# Side-chain replacements in a nanobody against a YceI-like protein

The target was a lipid/polyisoprenoid-binding YceI-like domain-containing protein from Actinomycetes.

Target sequence: MSVFGDWDVTIKTPIGSLAVSYTFRQTVDGAAGTATYKGETVALQDISIDGDRATWRQSVTKPMRLHLAFDVHVDGDTLSGHSRAGRLPRSAVTGTRRTRP

Starting nanobody (both chains are numbered sequentially): QVQLQESGGGLVQAGGSLRLSCAGSGRTSSIIAMAWFRQAPGKEREFVSSISIFFGLTVYRDSVKGRFTIARDNAANAVYLQMNSLKPEDTAVYYCAALDLDTGRWYWGQGTQVTVSS

Modelled complex:
Amino acid sequence: MSVFGDWDVTIKTPIGSLAVSYTFRQTVDGAAGTATYKGETVALQDISIDGDRATWRQSVTKPMRLHLAFDVHVDGDTLSGHSRAGRLPRSAVTGTRRTRP
Amino acid sequence: QVQLQESGGGLVQAGGSLRLSCAGSGRTSSIIAMAWFRQAPGKEREFVSSISIFFGLTVYRDSVKGRFTIARDNAANAVYLQMNSLKPEDTAVYYCAALDLDTGRWYWGQGTQVTVSS
């Protein structure tokens, strides 16, 4: 199954675990997606899908600018991989597909 | 690099309270989180609590949730740990730590002793 759809994602960062909701939608030019955390939604950038692998970027601007890069693998209703922010250690990313056909 | 100095440790009876302080100085502009760790004799250093500049994120070790509160002084690169309802099991050297975005590394203070007697 592809990355398209809705996901409940946990990101285990050096400063704690984040529960983040992701959407991925197919578009005429490829893909679009969002990430929502505590009611704040941002658009995903540079989404690339190659089979079961997906990569994208997203940014946090407050209180300091932080650019995040994600690289995950989809296996049915789960995804797993890593995110990276600058020189920080990679953060583990795991997710489950939100069910609704 | 950032330099960290802990204070506020001491001897307290079980059920009592202490407030630990950690002041950051030196290079502080890239610090994105501050944390408390502790180490009892003969045991590995363990995470206690952290606070991040992002998302209002605070994290607590399960055994201290509801008893300990971490807070940050926005202006001073300082962090505090309010420790209530202290137990003998909380006895340890408490270390302040800071995570630097530019280096990707944690930096550590020298520690402050907390001793909880029954």
């Amino acid at each position: 199954m592809s990355v398209f759809g809705d996901w409940d994602v946990t990101i285990k960062t050096p400063i704690g675990s984040l529960a983040v909701s992701y959407t991925f939608r197919q578009t005429v030019d490829g893909a679009a997606g969002t990430a929502t955390y505590k009611g704040e939604t941002v658009a995903l950038q540079d989404i690339s899908i190659d089979g079961d692998r997906a990569t994208w970027r997203q940014s946090v601007t407050k209180p300091m600018r932080l650019h995040l890069a994600f690289d995950v693998h989809v296996d049915g209703d789960t995804l797993s991989g890593h995110s990276r922010a600058g020189r920080l250690p990679r953060s583990a990313v795991t997710g489950t597909r939100r069910t609704r056909p | 690099q950032v330099q960290l100095q802990e204070s506020g440790g001491g001897l307290v009876q079980a059920g009592g309270s202490l407030r630990l302080s950690c002041a950051g100085s030196g290079r502080t502009s890239s610090i994105i989180a501050m944390a408390w760790f502790r180490q009892a004799p003969g045991k590995e250093r363990e995470f206690v609590s952290s606070i991040s500049i992002f998302f209002g994120l605070t994290v607590y070790r399960d055994s201290v949730k509801g008893r300990f509160t971490i807070a940050r002084d926005n202006a001073a690169n300082a962090v505090y740990l309010q420790m209530n309802s202290l137990k003998p099991e909380d006895t340890a050297v408490y270390y302040c730590a800071a995570l630097d975005l530019d280096t990707g590394r944690w930096y550590w203070g020298q520690g402050t002793q907390v001793t909880v007697s029954s």

Every structure and binding effect described here was predicted by computation, not measured.

## F54A

The nanobody's Phe54, in CDR2, packed against target Val60, Lys62, Pro63, Met64 and Leu66. The predicted effect of F54A on binding was positive, and this mutant became the current lead.

Ala54 kept only Met64, and binder Ile53 loosened its contacts. However, binder Phe55 gained packing on target Leu66 and a backbone hydrogen bond to Tyr37, while the Gly56 backbone bonded to target Lys38. Removing the ring probably let the loop settle better.

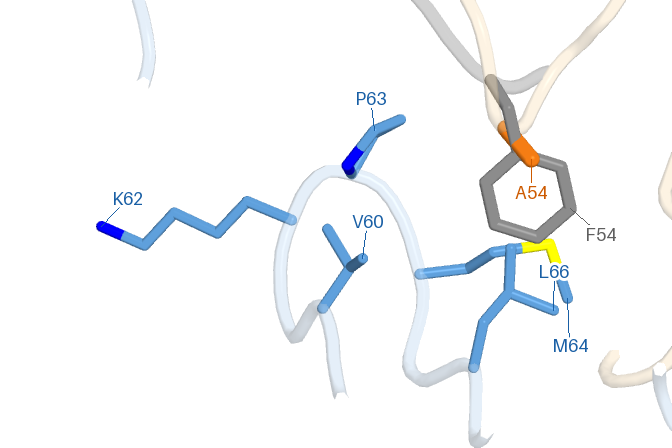
F54A beside target Val60, Lys62, Pro63, Met64 and Leu66, with the old side chain gray, the new one orange and target residues blue. The close-ups each come from a single predicted structure, whose polar contacts are dashed; the text counts only contacts that most of the models share.

## F55L

Phe55, in CDR2, packed on target Ile15, Leu18, Tyr37 and Leu66, and its backbone hydrogen-bonded to Tyr37 and Lys38. The F55L mutant was expected to bind far less tightly than the current lead.

Leu55 retained only the Leu18 contact and neither hydrogen bond. Leucine is hydrophobic too, but it apparently could not span this patch as a broad, flat ring did.

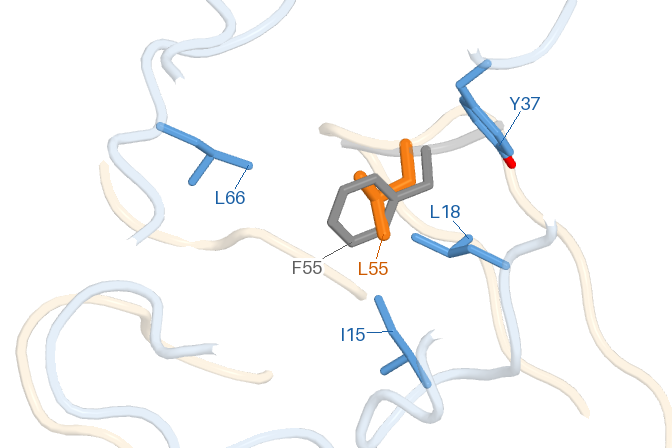
F55L with target Ile15, Leu18, Tyr37 and Leu66.

## D100R

Asp100, in CDR3, only grazed target Leu88. For predicted binding, D100R was roughly neutral, and the lead was unchanged.

Arg100 was just as peripheral, which probably explains why even a reversal of charge mattered so little.

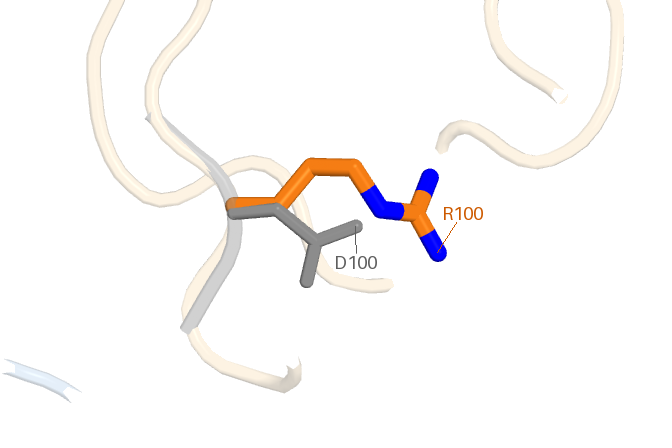
D100R, with no target residue near enough to be drawn.

## I32L/L101V

Ile32, in CDR1, packed on target Met64, Leu66 and Leu88. Leu101, in CDR3, contacted target Leu66, Ala85, Gly86 and Leu88 and shared a backbone-to-backbone hydrogen bond with Arg87. In the I32L/L101V mutant, the modelled interaction was stronger than in the current lead, and both replacements were carried forward.

Leu32 packed on Ile15 and Leu66, while Val101 kept everything except Gly86. Both sites stayed hydrophobic, so the gain plausibly came from shape, though this mutant could not apportion the credit.

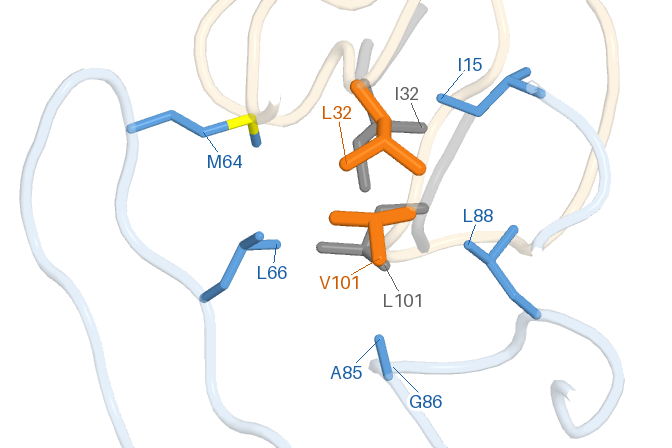
I32L/L101V with target Ile15, Met64, Leu66, Ala85, Gly86 and Leu88.

## S30G

Ser30, in CDR1, lay at the edge of the interface, brushing target Met64. The S30G mutant was predicted to associate about as readily as the current lead and was not adopted.

Gly30 made the same faint contact, suggesting that the serine hydroxyl had contributed little.

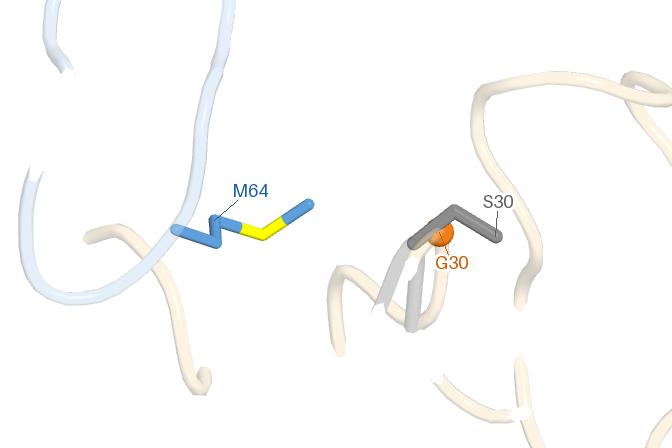
S30G beside target Met64.

## A33L/I53L

Ala33, in CDR1, packed on target Ile15, while Ile53, in CDR2, lightly touched target Pro63 and Met64. The computed effect of A33L/I53L on binding was strongly negative.

No reliable bound arrangement emerged. Leucine may have been too large for the space alanine occupied against Ile15, but neither replacement was tested alone.

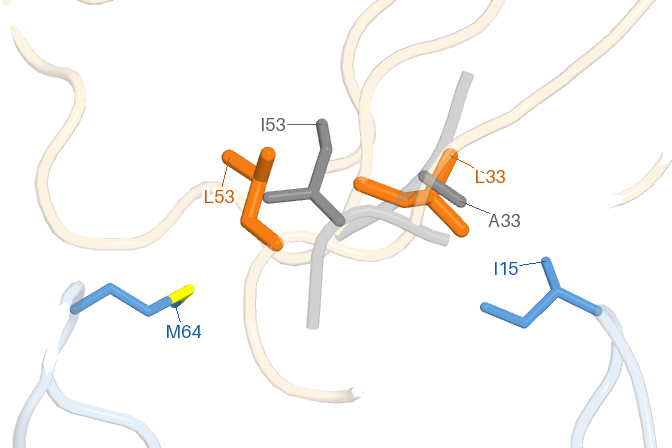
A33L/I53L with target Ile15 and Met64.

## F55M

In the current lead, Phe55 still covered target Ile15, Leu18, Tyr37 and Leu66, with backbone hydrogen bonds to Tyr37 and Lys38. The F55M mutant was expected to bind much less tightly.

Met55 kept Ile15, Leu18 and the hydrogen bond to Tyr37, but lost the packing on Tyr37 and Leu66 and the bond to Lys38. Two different nonaromatic side chains had now fallen short, suggesting that this site needed the ring's size and shape as well as its hydrophobicity.

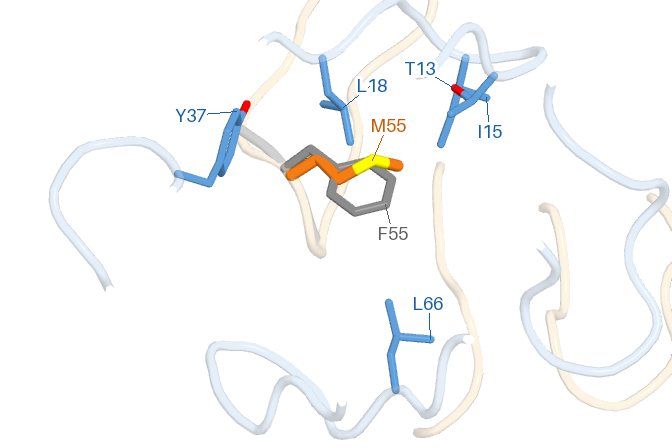
F55M with target Thr13, Ile15, Leu18, Tyr37 and Leu66.

## D102Y

Asp102, in CDR3, made only marginal contact with target Arg87. For predicted binding, D102Y was detrimental, and the aspartate stayed.

Tyr102 skimmed target Arg65 and Arg87 without packing firmly on either. These contacts did not explain the loss, although a negative charge near two arginines may have offered some longer-range attraction.

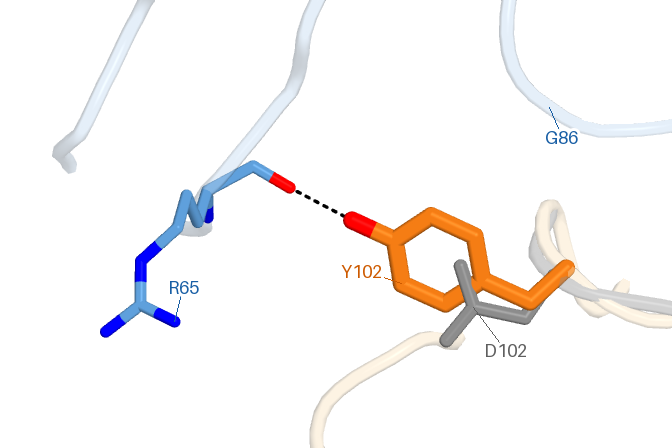
D102Y with target Arg65 and Gly86.

## L57W/G104Y

Leu57, in CDR2, rested on target Gly16, and Gly104, in CDR3, just reached target Arg87 and Leu88. In the L57W/G104Y mutant, the modelled interaction was far weaker than in the current lead.

The nanobody could not be placed on the target with confidence. Either large ring might have crowded the interface, and losing glycine might have restricted the shape of CDR3, but these possibilities could not be separated.

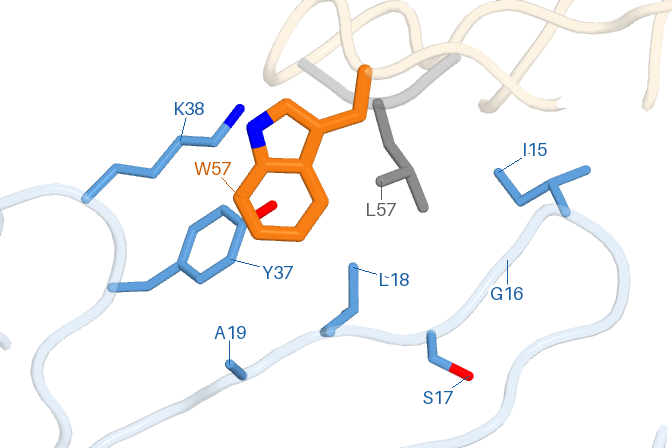
L57W, with the mutant laid onto the earlier design's pose, beside target Ile15, Gly16, Ser17, Leu18, Ala19, Tyr37 and Lys38.

## I53Q/G56Q

Within CDR2, Ile53 brushed target Pro63 and Met64, and the Gly56 backbone hydrogen-bonded to target Lys38. The I53Q/G56Q mutant was predicted to associate more readily than the current lead and took its place.

Gln53 only grazed Pro63, while Gln56 packed on Lys38 in place of the hydrogen bond. Binder Phe55 gained target Thr13 but lost its packing on Tyr37 and its bond to Lys38. Glutamine can lie along a lysine while keeping its polar tip in water, which may have helped, as may removing a poorly buried isoleucine. Neither contribution was isolated.

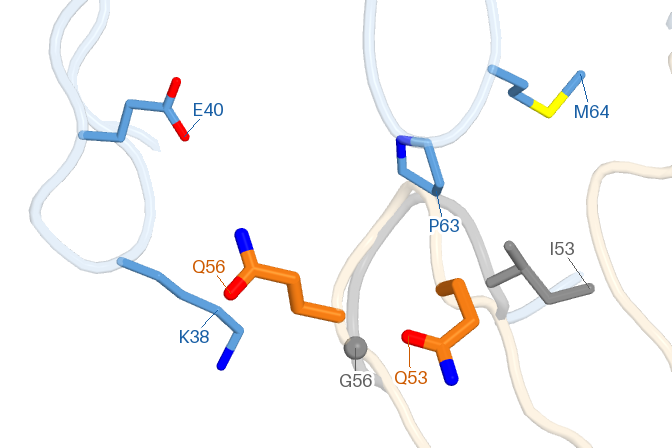
I53Q/G56Q with target Lys38, Glu40, Pro63 and Met64.

## Q56A/L57F

The nanobody's Gln56 packed on target Lys38, and its neighbor Leu57 on target Gly16. The predicted effect of Q56A/L57F on binding was strongly negative.

Ala56 exchanged the packing for a backbone hydrogen bond to Lys38, and Phe57 spread over Ile15, Gly16 and Leu18. Binder Gln53 moved onto target Pro63, while Phe55 lost target Thr13. The added contacts evidently did not compensate, perhaps because glutamine's packing was missed or because the new ring disturbed Phe55.

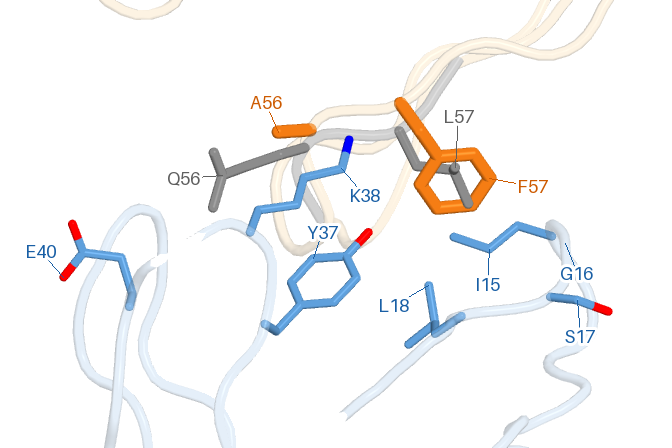
Q56A/L57F with target Ile15, Gly16, Ser17, Leu18, Tyr37, Lys38 and Glu40.

## I31P/V101L

Ile31, in CDR1, scarcely contacted target Met64. Val101, in CDR3, packed on target Leu66, Ala85 and Leu88, with a backbone hydrogen bond to Arg87. The I31P/V101L mutant was expected to bind far less tightly than the current lead.

The prediction gave no dependable complex. Leu101 had been accommodated in earlier designs, so suspicion fell on proline, whose constrained backbone could have distorted CDR1 next to Leu32. It was not tested alone, however.

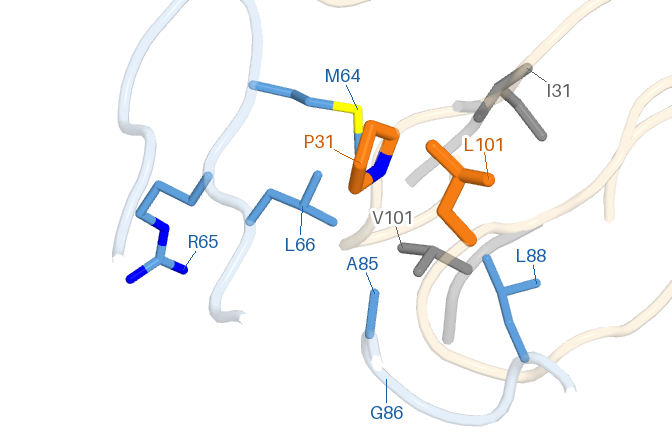
I31P/V101L, laid onto the earlier design's pose, with target Met64, Arg65, Leu66, Ala85, Gly86 and Leu88.

## L32I

In the current lead, Leu32 of CDR1 packed on target Ile15 and Met64. For predicted binding, the reversion L32I was detrimental, and leucine was retained.

Ile32 contacted Met64, Leu66 and Leu88 but lost Ile15. This single replacement showed a preference between two isomers. Leucine branches farther from the backbone, which probably let it reach Ile15, a contact that seemed to outweigh those isoleucine added.

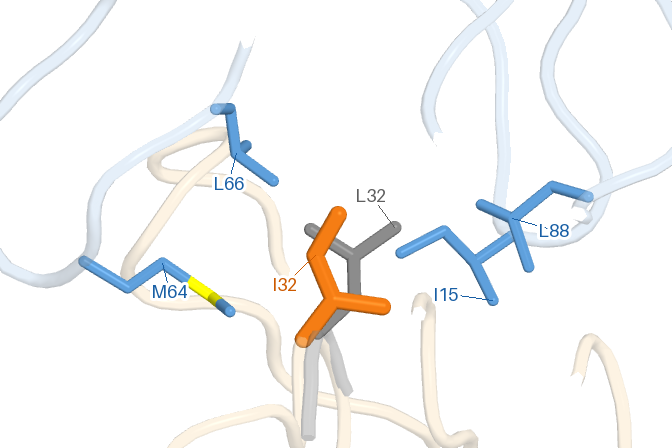
L32I with target Ile15, Met64, Leu66 and Leu88.

## Q53I/V101L

Gln53, in CDR2, lightly touched target Pro63, while Val101, in CDR3, sat against target Leu66, Ala85 and Leu88 and hydrogen-bonded to the Arg87 backbone. In the Q53I/V101L mutant, the modelled interaction was weaker than in the current lead.

Ile53 grazed Pro63 and Met64, and Leu101 added Gly86 to valine's contacts. Binder Phe55 regained packing on target Tyr37 but lost Thr13, hinting that CDR2 had shifted. At least one of Gln53 and Val101 was apparently useful, but the paired reversion could not show which.

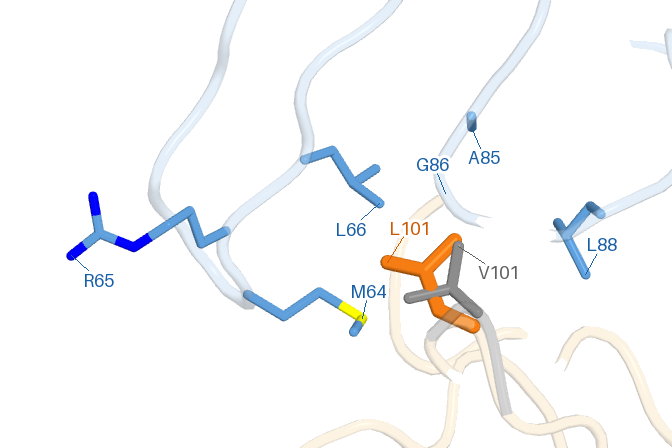
V101L with target Met64, Arg65, Leu66, Ala85, Gly86 and Leu88.

## S50A

Ser50, in CDR2, made only a glancing contact with target Ile15. The S50A mutant was predicted to associate far less readily than the current lead.

No trustworthy binding geometry was found, a loss that so slight a contact could not explain. The hydroxyl may have supported the nanobody's own loop structure, but that remained conjecture.

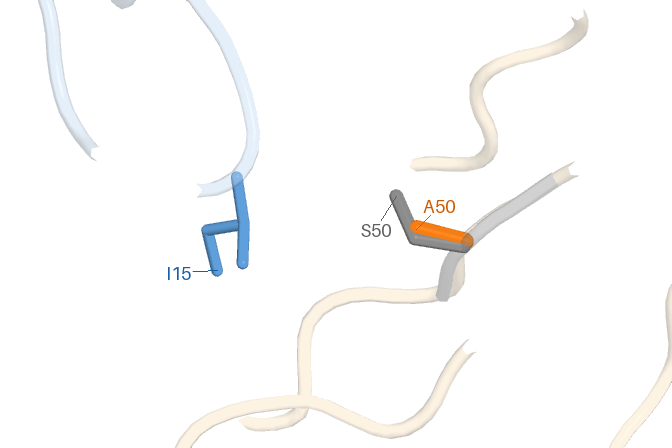
S50A, laid onto the earlier design's pose, beside target Ile15.

## L32S/T103W

Leu32, in CDR1, bridged target Ile15 and Met64, whereas Thr103, in CDR3, only brushed target Arg87. The computed effect of L32S/T103W on binding was strongly negative.

This mutant also lacked a well-defined placement on the target. A small, polar serine would be a poor substitute for leucine between two hydrophobic residues, although the bulky tryptophan could have contributed too.

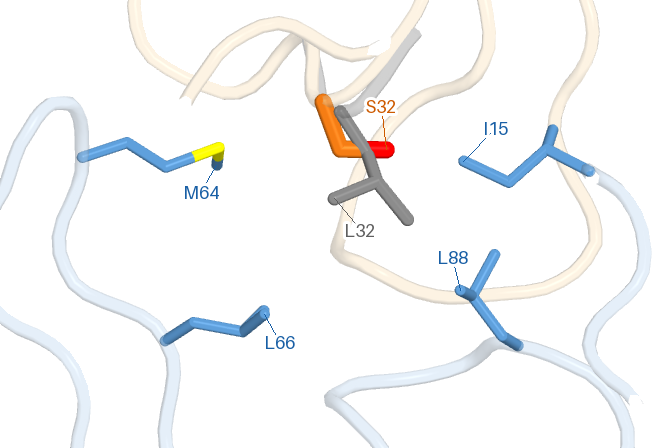
L32S, with the mutant laid onto the earlier design's pose, beside target Ile15, Met64, Leu66 and Leu88.

## L57M

Leu57, in CDR2, still packed only on target Gly16. The L57M mutant was expected to bind about as well as the current lead and did not displace it.

Met57 reached Ile15, Gly16 and Leu18. Phe57 had touched the same residues in a mutant predicted to be much weaker, so extra coverage here seemed to offer little. Methionine's flexibility may explain why it was tolerated.

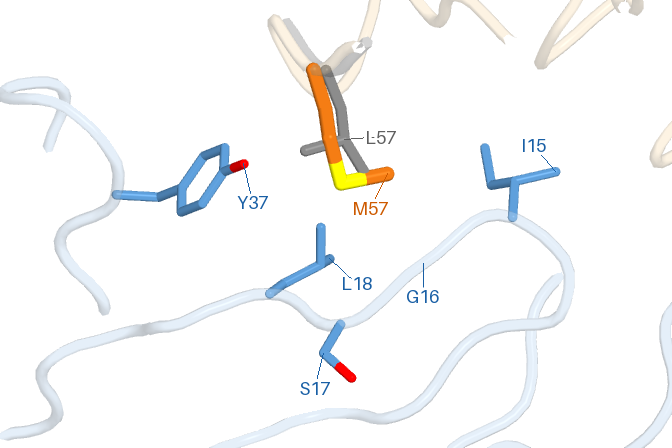
L57M with target Ile15, Gly16, Ser17, Leu18 and Tyr37.

## The final design and what the target favors

The best design overall carried I32L/I53Q/F54A/G56Q/L101V. Its interface was modelled with confidence, and its predicted binding was far better than that of the starting nanobody.

Final sequence: QVQLQESGGGLVQAGGSLRLSCAGSGRTSSILAMAWFRQAPGKEREFVSSISQAFQLTVYRDSVKGRFTIARDNAANAVYLQMNSLKPEDTAVYYCAALDVDTGRWYWGQGTQVTVSS

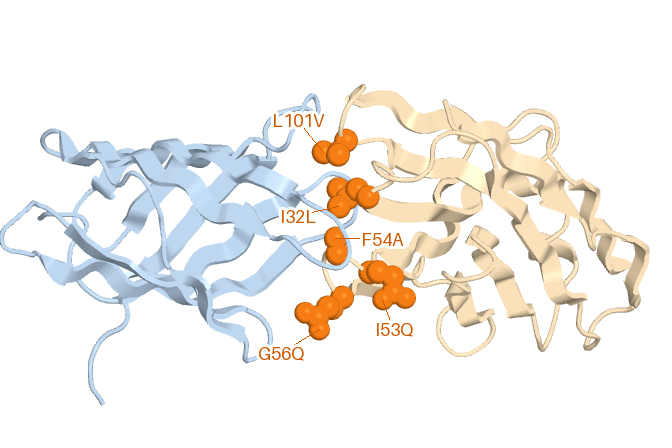
The whole final complex, with the target pale blue, the nanobody pale orange and side chains that differ from the start as orange spheres.

The predictions favored closely fitted hydrophobic packing. Target Ile15 was central, contacted by binder Leu32, Ala33, Phe55 and Trp106. Binder position 55 called for phenylalanine, which also covered target Thr13, Leu18 and Leu66 and hydrogen-bonded through its backbone to Tyr37. Against target Met64, alanine was preferred to phenylalanine at binder position 54, and leucine to isoleucine at 32.

In CDR3, Leu99 and Val101 covered target Leu88, with Val101 also reaching Leu66 and Ala85 and bonding to the Arg87 backbone. Valine at 101 and glutamine at 53 and 56, the last packing on target Lys38, were favored, though only within paired replacements. Position 57 accepted leucine or methionine, and positions 30 and 100 tolerated the one change tried at each.

The predictions argued against replacing binder Phe55 with an aliphatic residue, removing the Ser50 hydroxyl or exchanging Asp102 for tyrosine. With less certainty, since these came in pairs, they also disfavored proline at 31, serine at 32, leucine at 33, alanine at 56 and aromatic rings at 57, 103 and 104.